The target is a predicted acetyltransferase of the GNAT superfamily from Micromonospora.

Target sequence, possibly one domain of the protein: MSSEEQALVAEELIDSVERGRFELYRDGELVGWLYYTHLKPNRYALRHTEVESSHQHQGVAGAMVRRVFDEIRAREGTITAICPFVVEFLSRTTTYADLIDARHPGYSDRAAAESAQAKTGG

Starting antibody Fv, with heavy (HC) and light (LC) chains each numbered sequentially: VH: QVQLQQSGAELVRPGTSVKISCKASGYDFAKNENGWVKQRPGHGLEWIGDIIPAIGYINYNEKFKGKATLTADTSSSTAYMQLSSLTSEDSAVYFCATLYDDVMYWGQGTTLTVSS VL: DIQMTQSSSSFSVSLGDRTTITCKASEDVKDKLAWFQQKPGNAPRLLISGASKLQTGVPSRFSGSGSGKDYTLSITSLQTEDVATYYCQQDSSVIITFGGGTKLEIK

In silico complex, binder last:
């Protein structure tokens, strides 16, 4: 895609409160979603990341996570990292370290997060 | 109104296990931390850990890893703590507690006596 | 772990007098500090949250102050029902810790 075509691609993050998830749209098409639970008004437990099957391996999950983190920062919120993808993302950068909740940070190791999800069956 | 009701006193032998329950009402049990505290004479209050059932996240005090196992049943709004390989050092009053709306609410306590 | 130190294990105080109980944290707890009252045979009762927020139903003779590492519970005009052990607690980090307790007695 040319730079102008990339600039015209409408990418939108929508907070679907009813579904308990952030939704990423590209040109009106749902391409990924990130389930969350509010532990408190400004505390987001990020539980599970999904990418629409036809959009996998196109950087959707990473783009969505960055937008979600920017949105939570704008809301003056914090993150409890439960989702293995989110845990791995945070392990590779310090850019969003300030968002991690001091009392309930979640997992710091992807293997631990994956093991916990396998144990819960969900 | 938040209420936490714990199971009754236990008298057990060393080397066994025990499971203490805490039935919650009056708040969103699944989305809040549900914690446990140990109290022995002369040792004050020690936080054991907490569980947030909705996200399956358990946070343990390192001192109690391997000793305590926290679980929850969201359908009955009941938290459980299992204590394993009991010794006389485990004889204490155990409280469940929840931090709801920046207020800590406590159960009535469960006395555990480990005696040979 | 953040250590919480209550320097006095007990006080003897006259009825009607003012008393203070201190709590020192090993690190800044950012006002994430609570005060509890406990009488024998009972669970702790929350008096003060957020260093200074008096809980509903707690008499106004109780107050909390302090910041950073140094916090104080004040009781003015001591009453007989105030005989108890008082604990501070911090929840500013992953591990919750309590002070060792201060027993308040009537002389």
């Amino acid at each position: 895609m040319s730079s102008e075509e990339q600039a015209l691609v409408a990418e939108e993050l929508i907070d679907s409160v009813e579904r308990g998830r952030f939704e990423l749209y590209r040109d009106g098409e749902l391409v990924g979603w990130l389930y969350y639970t509010h532990l408190k008004p400004n505390r987001y437990a990020l539980r599970h990341t999904e990418v629409e099957s036809s959009h996998q391996h196109q950087g959707v999950a990473g783009a969505m996570v960055r937008r979600v983190f920017d949105e939570i920062r704008a809301r003056e919120g914090t993150i409890t990292a439960i989702c293995p993808f989110v845990v791995e993302f945070l392990s590779r950068t310090t850019t969003y370290a300030d968002l991690i909740d001091a009392r309930h940070p979640g997992y710091s190791d992807r293997a631990a997060a994956e093991s916990a999800q396998a144990k819960t069956g969900g | 109104q938040v209420q936490l009701q714990q199971s009754g006193a236990e008298l057990v032998r060393p080397g066994t296990s025990v499971k203490i329950s805490c039935k919650a009402s009056g708040y969103d049990f699944a989305k809040n931390e549900n914690g446990w505290v140990k109290q022995r004479p002369g040792h004050g209050l020690e936080w054991i850990g907490d569980i947030i059932p909705a996200i399956g996240y358990i946070n343990y005090n390192e001192k109690f890893k391997g000793k305590a196992t926290l679980t929850a049943d969201t359908s009955s709004s009941t938290a459980y703590m299992q204590l394993s390989s009991l010794t006389s050092e485990d004889s204490a009053v155990y409280f469940c507690a929840t931090l709801y709306d920046d207020v800590m609410y406590w159960g009535q306590g469960t006395t555990l006596t480990v005696s040979s | 772990d953040i250590q919480m130190t209550q320097s006095s294990s007990s006080f003897s105080v006259s009825l009607g007098d003012r008393t203070t109980i201190t709590c020192k944290a090993s690190e800044d707890v950012k006002d994430k500090l609570a005060w509890f009252q406990q009488k024998p045979g009972n669970a702790p009762r929350l008096l003060i949250s957020g260093a200074s927020k008096l809980q509903t139903g707690v008499p106004s003779r109780f107050s909390g102050s302090g910041s950073g590492k140094d916090y104080t519970l004040s009781i003015t005009s001591l009453q007989t029902e105030d005989v108890a052990t008082y604990y501070c607690q911090q929840d500013s980090s992953v591990i919750i810790t309590f002070g060792g307790g201060t027993k308040l007695e009537i002389k």

All structures and outcomes here are computed predictions, not measurements.

Q: With the starting design as the reference, what comes of aspartate in place of HC Leu99, tyrosine in place of LC Asp91 and valine in place of LC Ser92?

A: The variant ranks lower and is dropped. HC 99 loses its faint contact with target Lys40, while LC 91 and 92 still only graze target Arg103 and Ala102. LC Val94 also loses its backbone hydrogen bond to Arg103. No one mutation can be blamed.

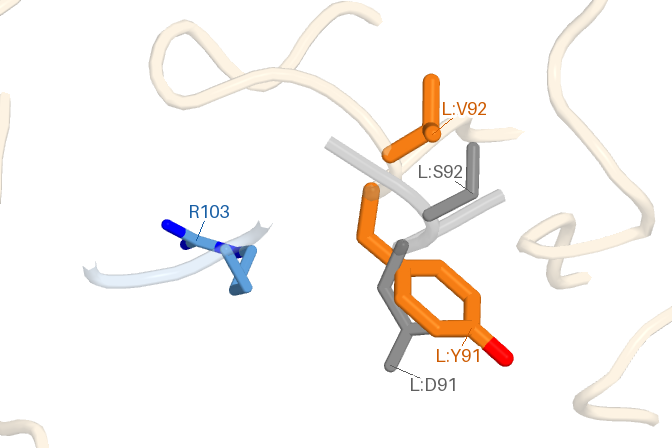
LC Asp91 to tyrosine and Ser92 to valine near target Arg103, with old side chains gray, new ones orange and target residues blue. Throughout, dashed lines are the polar contacts of just the one model drawn; the text counts only contacts that most of the models share.

Q: What about isoleucine in place of HC Lys31, serine in place of HC Ile55 and tyrosine in place of HC Asp102?

A: The calculation strongly disfavors this set, and no reliable pose emerges. In the reference, Lys31 rests on target Thr37, Asp102 brushes target Lys40, and Ile55 in CDR-H2 covers target Thr37, Leu39, Ala45, Arg47 and Ile82. Small, polar serine would cover that surface poorly, though the other mutations may contribute.

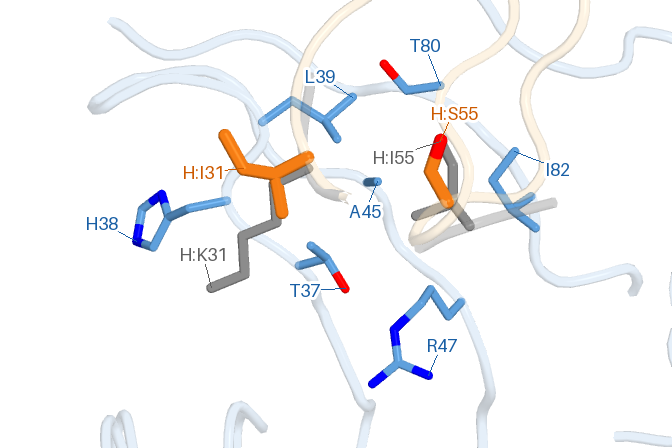
HC Ile55 to serine and Lys31 to isoleucine, overlaid on the reference pose near target Thr37, Leu39, Ala45, Arg47 and Ile82.

Q: How does glutamine in place of LC Asp91 fare alone?

A: It ranks about level, so the reference stays. Both side chains at this CDR-L3 position barely reach target Arg103, suggesting that the negative charge contributes little.

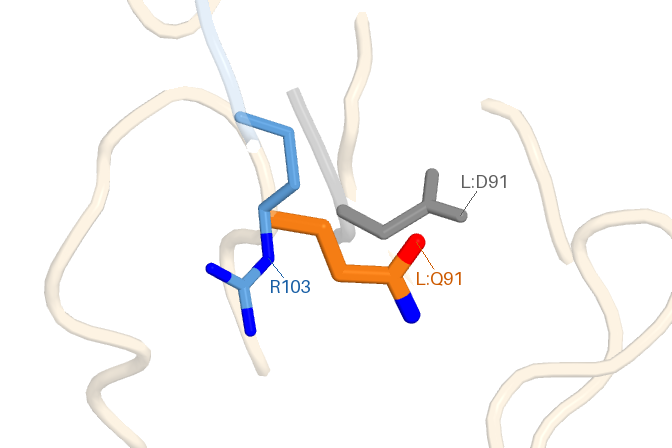
LC Asp91 to glutamine beside target Arg103.

Q: What happens with tryptophan in place of LC Ile96?

A: The ranking hardly moves, and isoleucine is kept. Ile96 lies against target Arg103, whereas tryptophan finds no stable contact. Arg103 also loses its salt bridge with HC Asp50 and its hydrogen bond with LC Val94. New hydrogen bonds, from HC Lys31 to the target His38 backbone and from the HC Ile58 backbone to target Tyr107, may compensate.

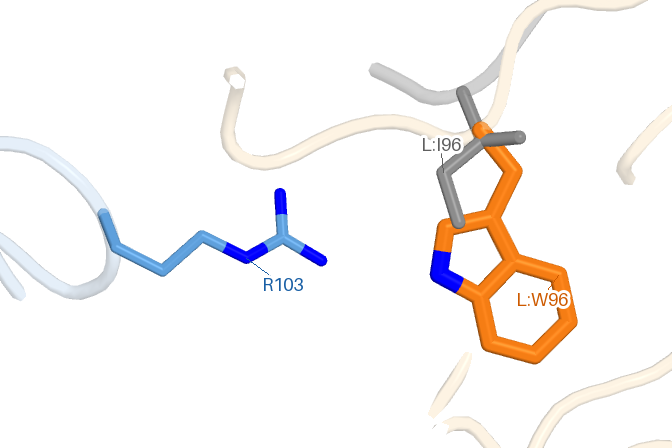
LC Ile96 to tryptophan near target Arg103, with the old binder overlaid on the new pose.

Q: And phenylalanine in place of HC Tyr57, with histidine in place of LC Ser92?

A: The pair performs much like the reference in silico and is not kept. Tyr57 packs against target Ile82, His104, Gly106 and Tyr107 and hydrogen bonds to the Gly106 backbone. Phenylalanine, lacking the hydroxyl, loses that bond and the His104 contact but retains the rest. His92 no longer grazes target Ala102. The pose shifts, exchanging the same bonds as in the previous trial, so the ring may matter more than its hydroxyl.

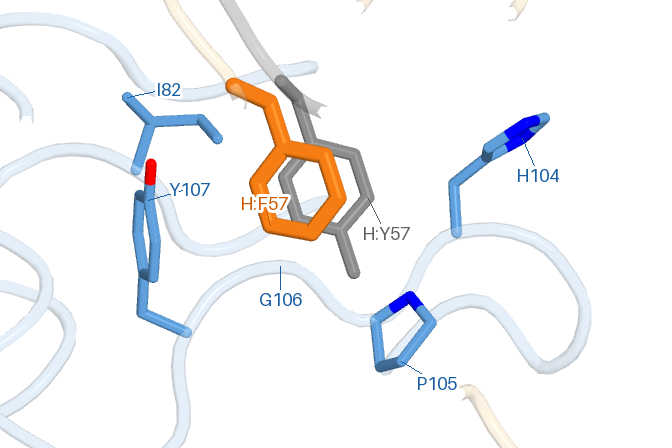
HC Tyr57 to phenylalanine among target Ile82, His104, Gly106 and Tyr107.

Q: What does threonine in place of HC Ile52 do?

A: The calculation has no clear preference, and the reference stands. Smaller threonine gives up isoleucine's packing on target Leu39 and His104, and HC Ile55 leaves target Ile82. HC Lys31 now lies against Leu39, perhaps offsetting the loss.

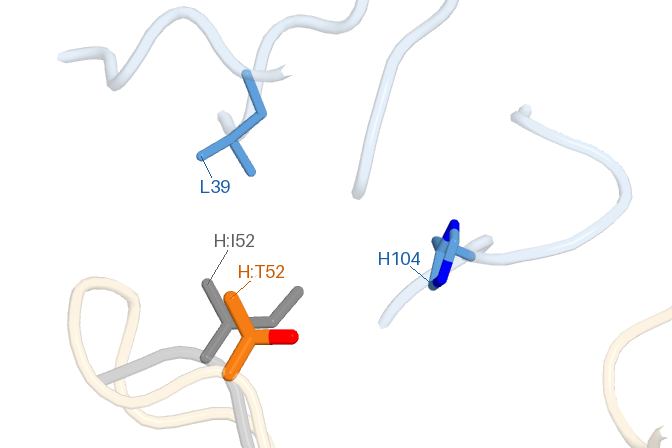
HC Ile52 to threonine near target Leu39 and His104.

Q: What is the effect of glycine in place of LC Ser92?

A: Predicted binding is about the same, and serine stays. Either residue merely skims target Ala102, so this side chain appears dispensable.

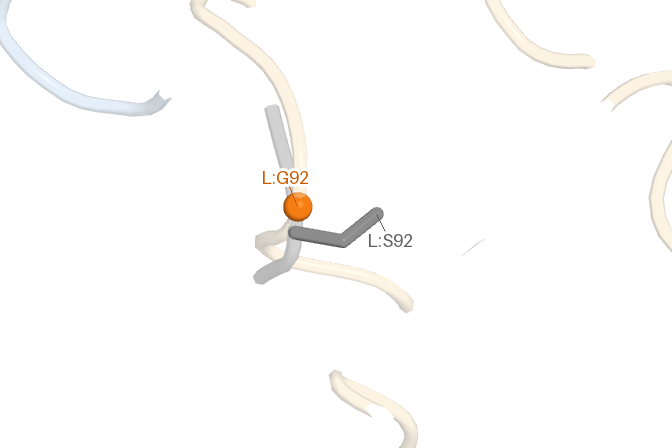
LC Ser92 to glycine, with no target residue near enough to draw.

Q: What follows from glycine in place of both HC Asp50 and HC Ile55?

A: This is expected to be a weaker binder and is discarded. Gly50 cannot form the salt bridge to target Arg103, and Gly55 only grazes Arg47 and Ile82 on the surface isoleucine covered. The HC Ile58 backbone gains a hydrogen bond to target Tyr107. Since earlier variants lose the same salt bridge without falling, the missing packing is the likelier cause, though it is not isolated.

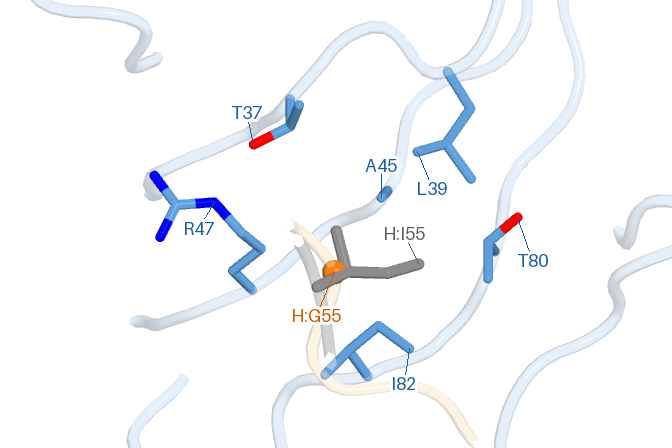
HC Ile55 to glycine over target Thr37, Leu39, Ala45, Arg47 and Ile82.

Q: How about glutamate in place of LC Ser93 and glycine in place of LC Val94?

A: The variant ranks far lower, without a dependable pose, and is set aside. Ser93 lightly touches target Ala102 and Arg103, while Val94 packs on target Pro105 and hydrogen bonds to Arg103 through its backbone. Glycine would remove that packing and could loosen CDR-L3, but the added charge may also be responsible.

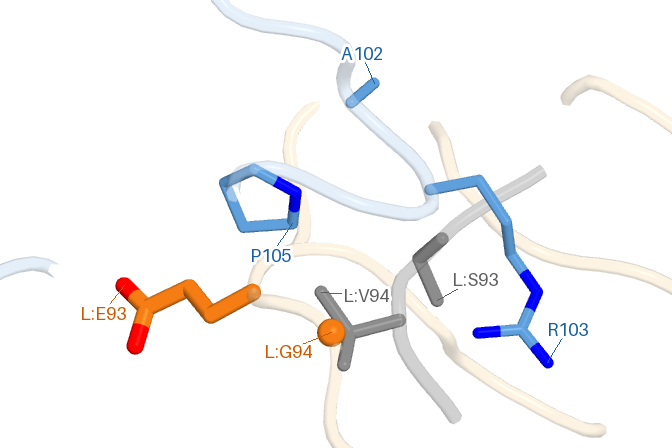
LC Val94 to glycine and Ser93 to glutamate near target Ala102, Arg103 and Pro105.

Q: What results from arginine in place of HC Glu33, aspartate in place of HC Tyr57 and lysine in place of HC Asn59?

A: It underperforms badly in silico and is dropped, its pose too uncertain to read. In the reference, Glu33 forms a salt bridge with target Arg103 and both packs on and hydrogen bonds to target His104, while Asn59 grazes those residues. The mutations would put positive charges beside Arg103 and remove the ring lying on target Ile82 and Tyr107. Either change could be costly.

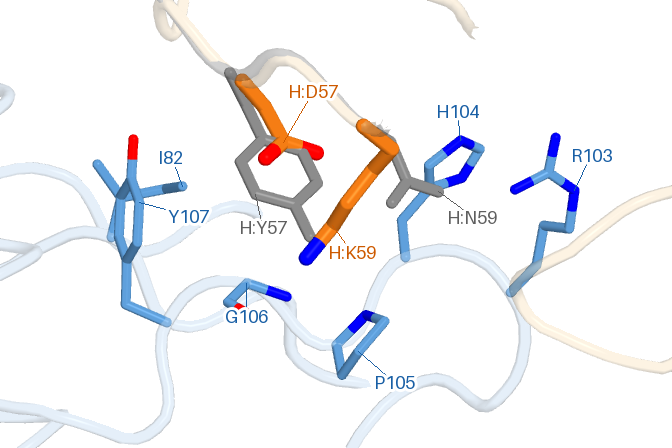
HC Tyr57 to aspartate and Asn59 to lysine, overlaid on the reference pose near target Ile82 and Arg103 through Tyr107.

Q: What does tyrosine in place of LC Ile96 bring?

A: Its rank is essentially unchanged, and it is not adopted. Tyrosine keeps the packing on target Arg103 and adds a hydrogen bond to it. An extra bond need not improve a design, perhaps because polar groups must shed water to form it.

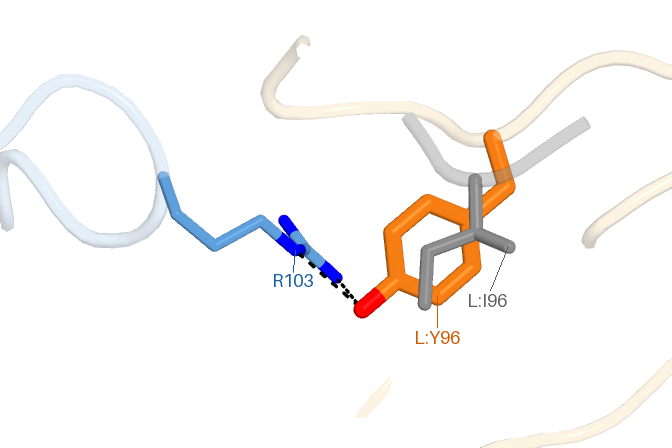
LC Ile96 to tyrosine beside target Arg103.

Q: How do arginine in place of HC Ile52 and phenylalanine in place of HC Leu99 fare?

A: A much weaker binder is expected, so the reference stays. Arg52 still packs on target Leu39 and hydrogen bonds to target His104, but brings its charge close to target Arg43. Position 99 trades a faint contact with target Lys40 for one with Arg103. HC Asp50 loses its salt bridge, and HC Ile58 gains its bond to target Tyr107. With threonine tolerated at 52, repulsion is a plausible cause, though Phe99 may share the blame.

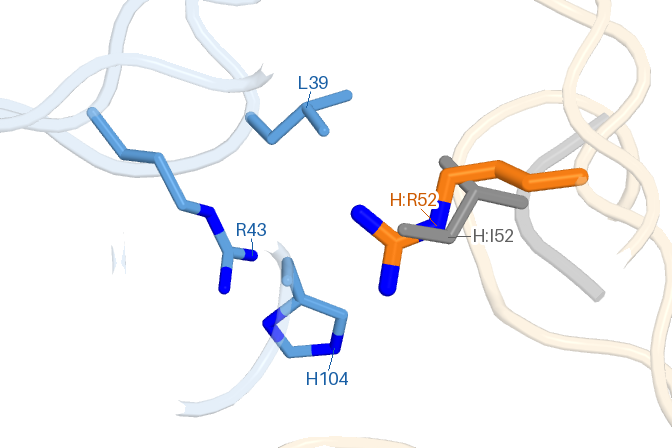
HC Ile52 to arginine near target Leu39, Arg43 and His104.

Q: What happens with leucine in place of HC Ile55?

A: The calculation favors it, and it becomes the reference. Leucine packs on only Ala45 and Arg47 of the target surface isoleucine covered. Elsewhere, HC Lys31 settles on target Leu39, HC Asp50 hydrogen bonds to target His104, and HC Asn59 bonds to the target Arg103 backbone. The differently branched side chain may let its neighbors seat better.

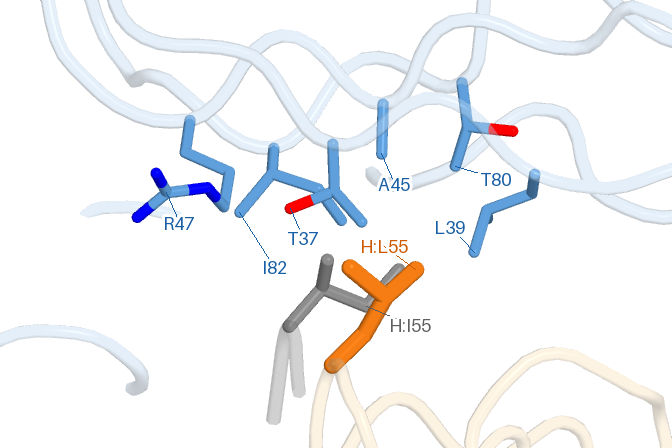
HC Ile55 to leucine over target Thr37, Leu39, Ala45, Arg47 and Ile82.

Q: What comes of adding tryptophan in place of HC Met104 and serine in place of LC Asp91?

A: The variant outperforms the reference in silico, and both mutations are carried forward. Neither residue at HC 104 makes steady contact with the target, LC 91 still just grazes target Arg103, and HC Tyr57 loses its packing on target His104. The contacts do not explain the gain.

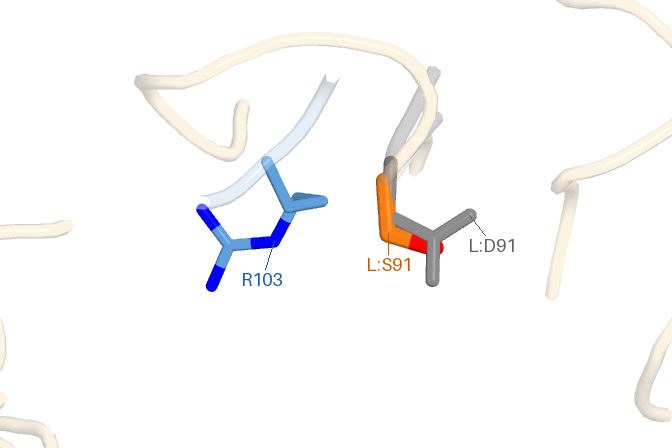
LC Asp91 to serine beside target Arg103.

Q: What about glutamate in place of LC Ile96?

A: It ranks far lower, with no trustworthy pose, and is dropped. An acid might seem a natural partner for target Arg103, against which isoleucine packs, but HC Glu33 and Asp50 already pair with that arginine. As uncharged tryptophan and tyrosine are tolerated in the starting design, crowding or burying another negative charge may be the problem.

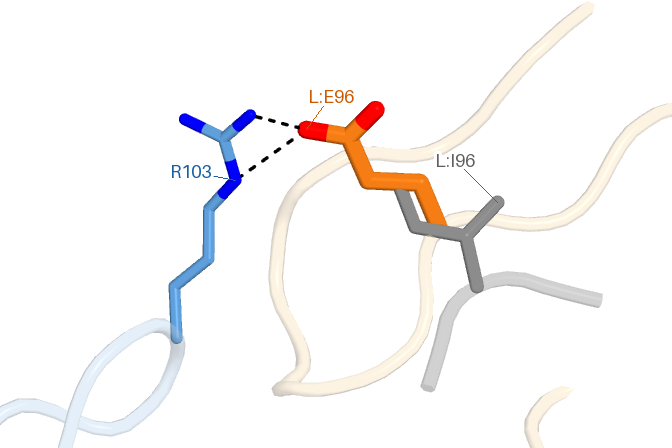
LC Ile96 to glutamate beside target Arg103.

Q: What follows from glutamine in place of HC Asn34, isoleucine in place of HC Leu55 and aspartate in place of HC Tyr100?

A: This is expected to be a stronger binder and becomes the reference. Tyr100 in CDR-H3 only brushed target Lys40, whereas aspartate forms a salt bridge with it. HC Asn32 now packs on Lys40, and HC Lys31 bonds to it backbone to backbone. The restored Ile55 covers target Thr37, Ala45 and Ile82, HC Tyr57 regains target His104, and position 34 stays out of contact. Engaging Lys40 is a plausible source of the gain, though no mutation is tested alone.

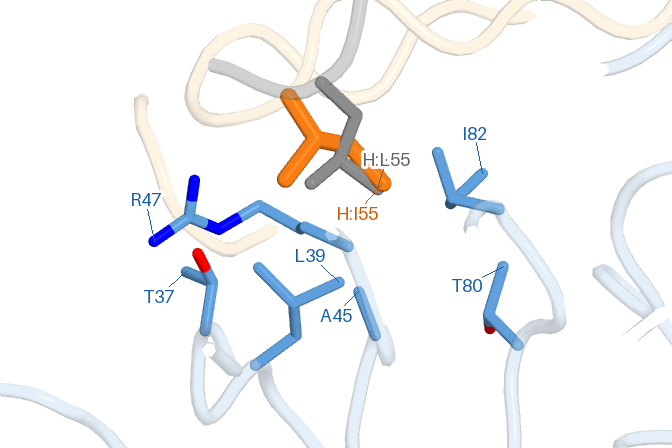
HC Leu55 to isoleucine over target Thr37, Leu39, Ala45, Arg47 and Ile82.

Q: How do glutamine in place of HC Ile52, tryptophan in place of HC Ala54 and tyrosine in place of HC Asn59 fare?

A: They are strongly disfavored by the calculation, and the reference stays. Gln52 keeps target Leu39 but loses His104. Trp54 packs on target Thr37, which alanine barely reached. Tyr59 lies along target His104 to Gly106, bonding to the Gly106 backbone instead of Arg103's. HC Asn32 gains a hydrogen bond to Lys40, but HC Glu33 loses its salt bridge to Arg103, HC Asp50 its bond to His104 and HC Lys31 its bond to Lys40. The added bulk may displace these polar contacts.

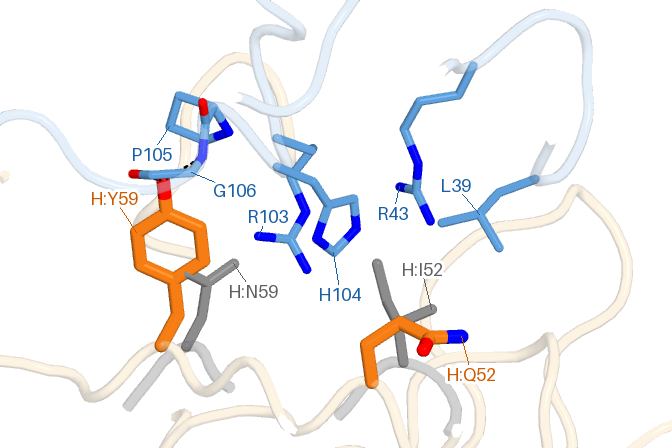
HC Asn59 to tyrosine and Ile52 to glutamine near target Leu39, Arg43 and Arg103 through Gly106.

The best design carries HC Gln34, Asp100 and Trp104 and LC Ser91, with isoleucine back at HC 55. It ranks far above the start, with a confidently predicted interface.

Final sequence: VH: QVQLQQSGAELVRPGTSVKISCKASGYDFAKNEQGWVKQRPGHGLEWIGDIIPAIGYINYNEKFKGKATLTADTSSSTAYMQLSSLTSEDSAVYFCATLDDDVWYWGQGTTLTVSS VL: DIQMTQSSSSFSVSLGDRTTITCKASEDVKDKLAWFQQKPGNAPRLLISGASKLQTGVPSRFSGSGSGKDYTLSITSLQTEDVATYYCQQSSSVIITFGGGTKLEIK

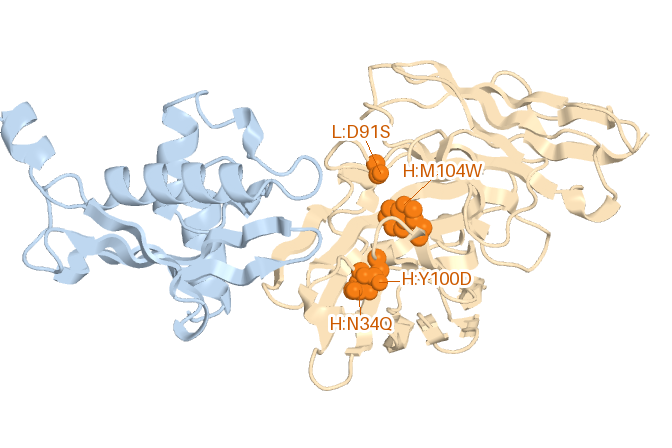
The final complex, with the target pale blue, the binder pale orange and side chains that differ from the start as orange spheres.

Against this target, the predictions favor acids facing two basic loop residues: HC Glu33 and Asp50 for target Arg103, and HC Asp100 and Asp101 for target Lys40. The target's Ala102 to Tyr107 loop is further held by a ring at HC 57, hydrogen bonds from HC Asn59 and the backbone of LC Ser93 and Val94, and Val94's packing on Pro105. The target's strand surface around Thr37, Ala45 and Arg47 suits leucine or isoleucine at HC 55, and LC 96 suits an uncharged side chain.

The predictions clearly disfavor glutamate at LC 96. On the weaker evidence of combined mutations, they also argue against positive charge near target Arg43 or Arg103, tiny residues at HC 55 or LC 94, and added bulk at HC 54 and 59.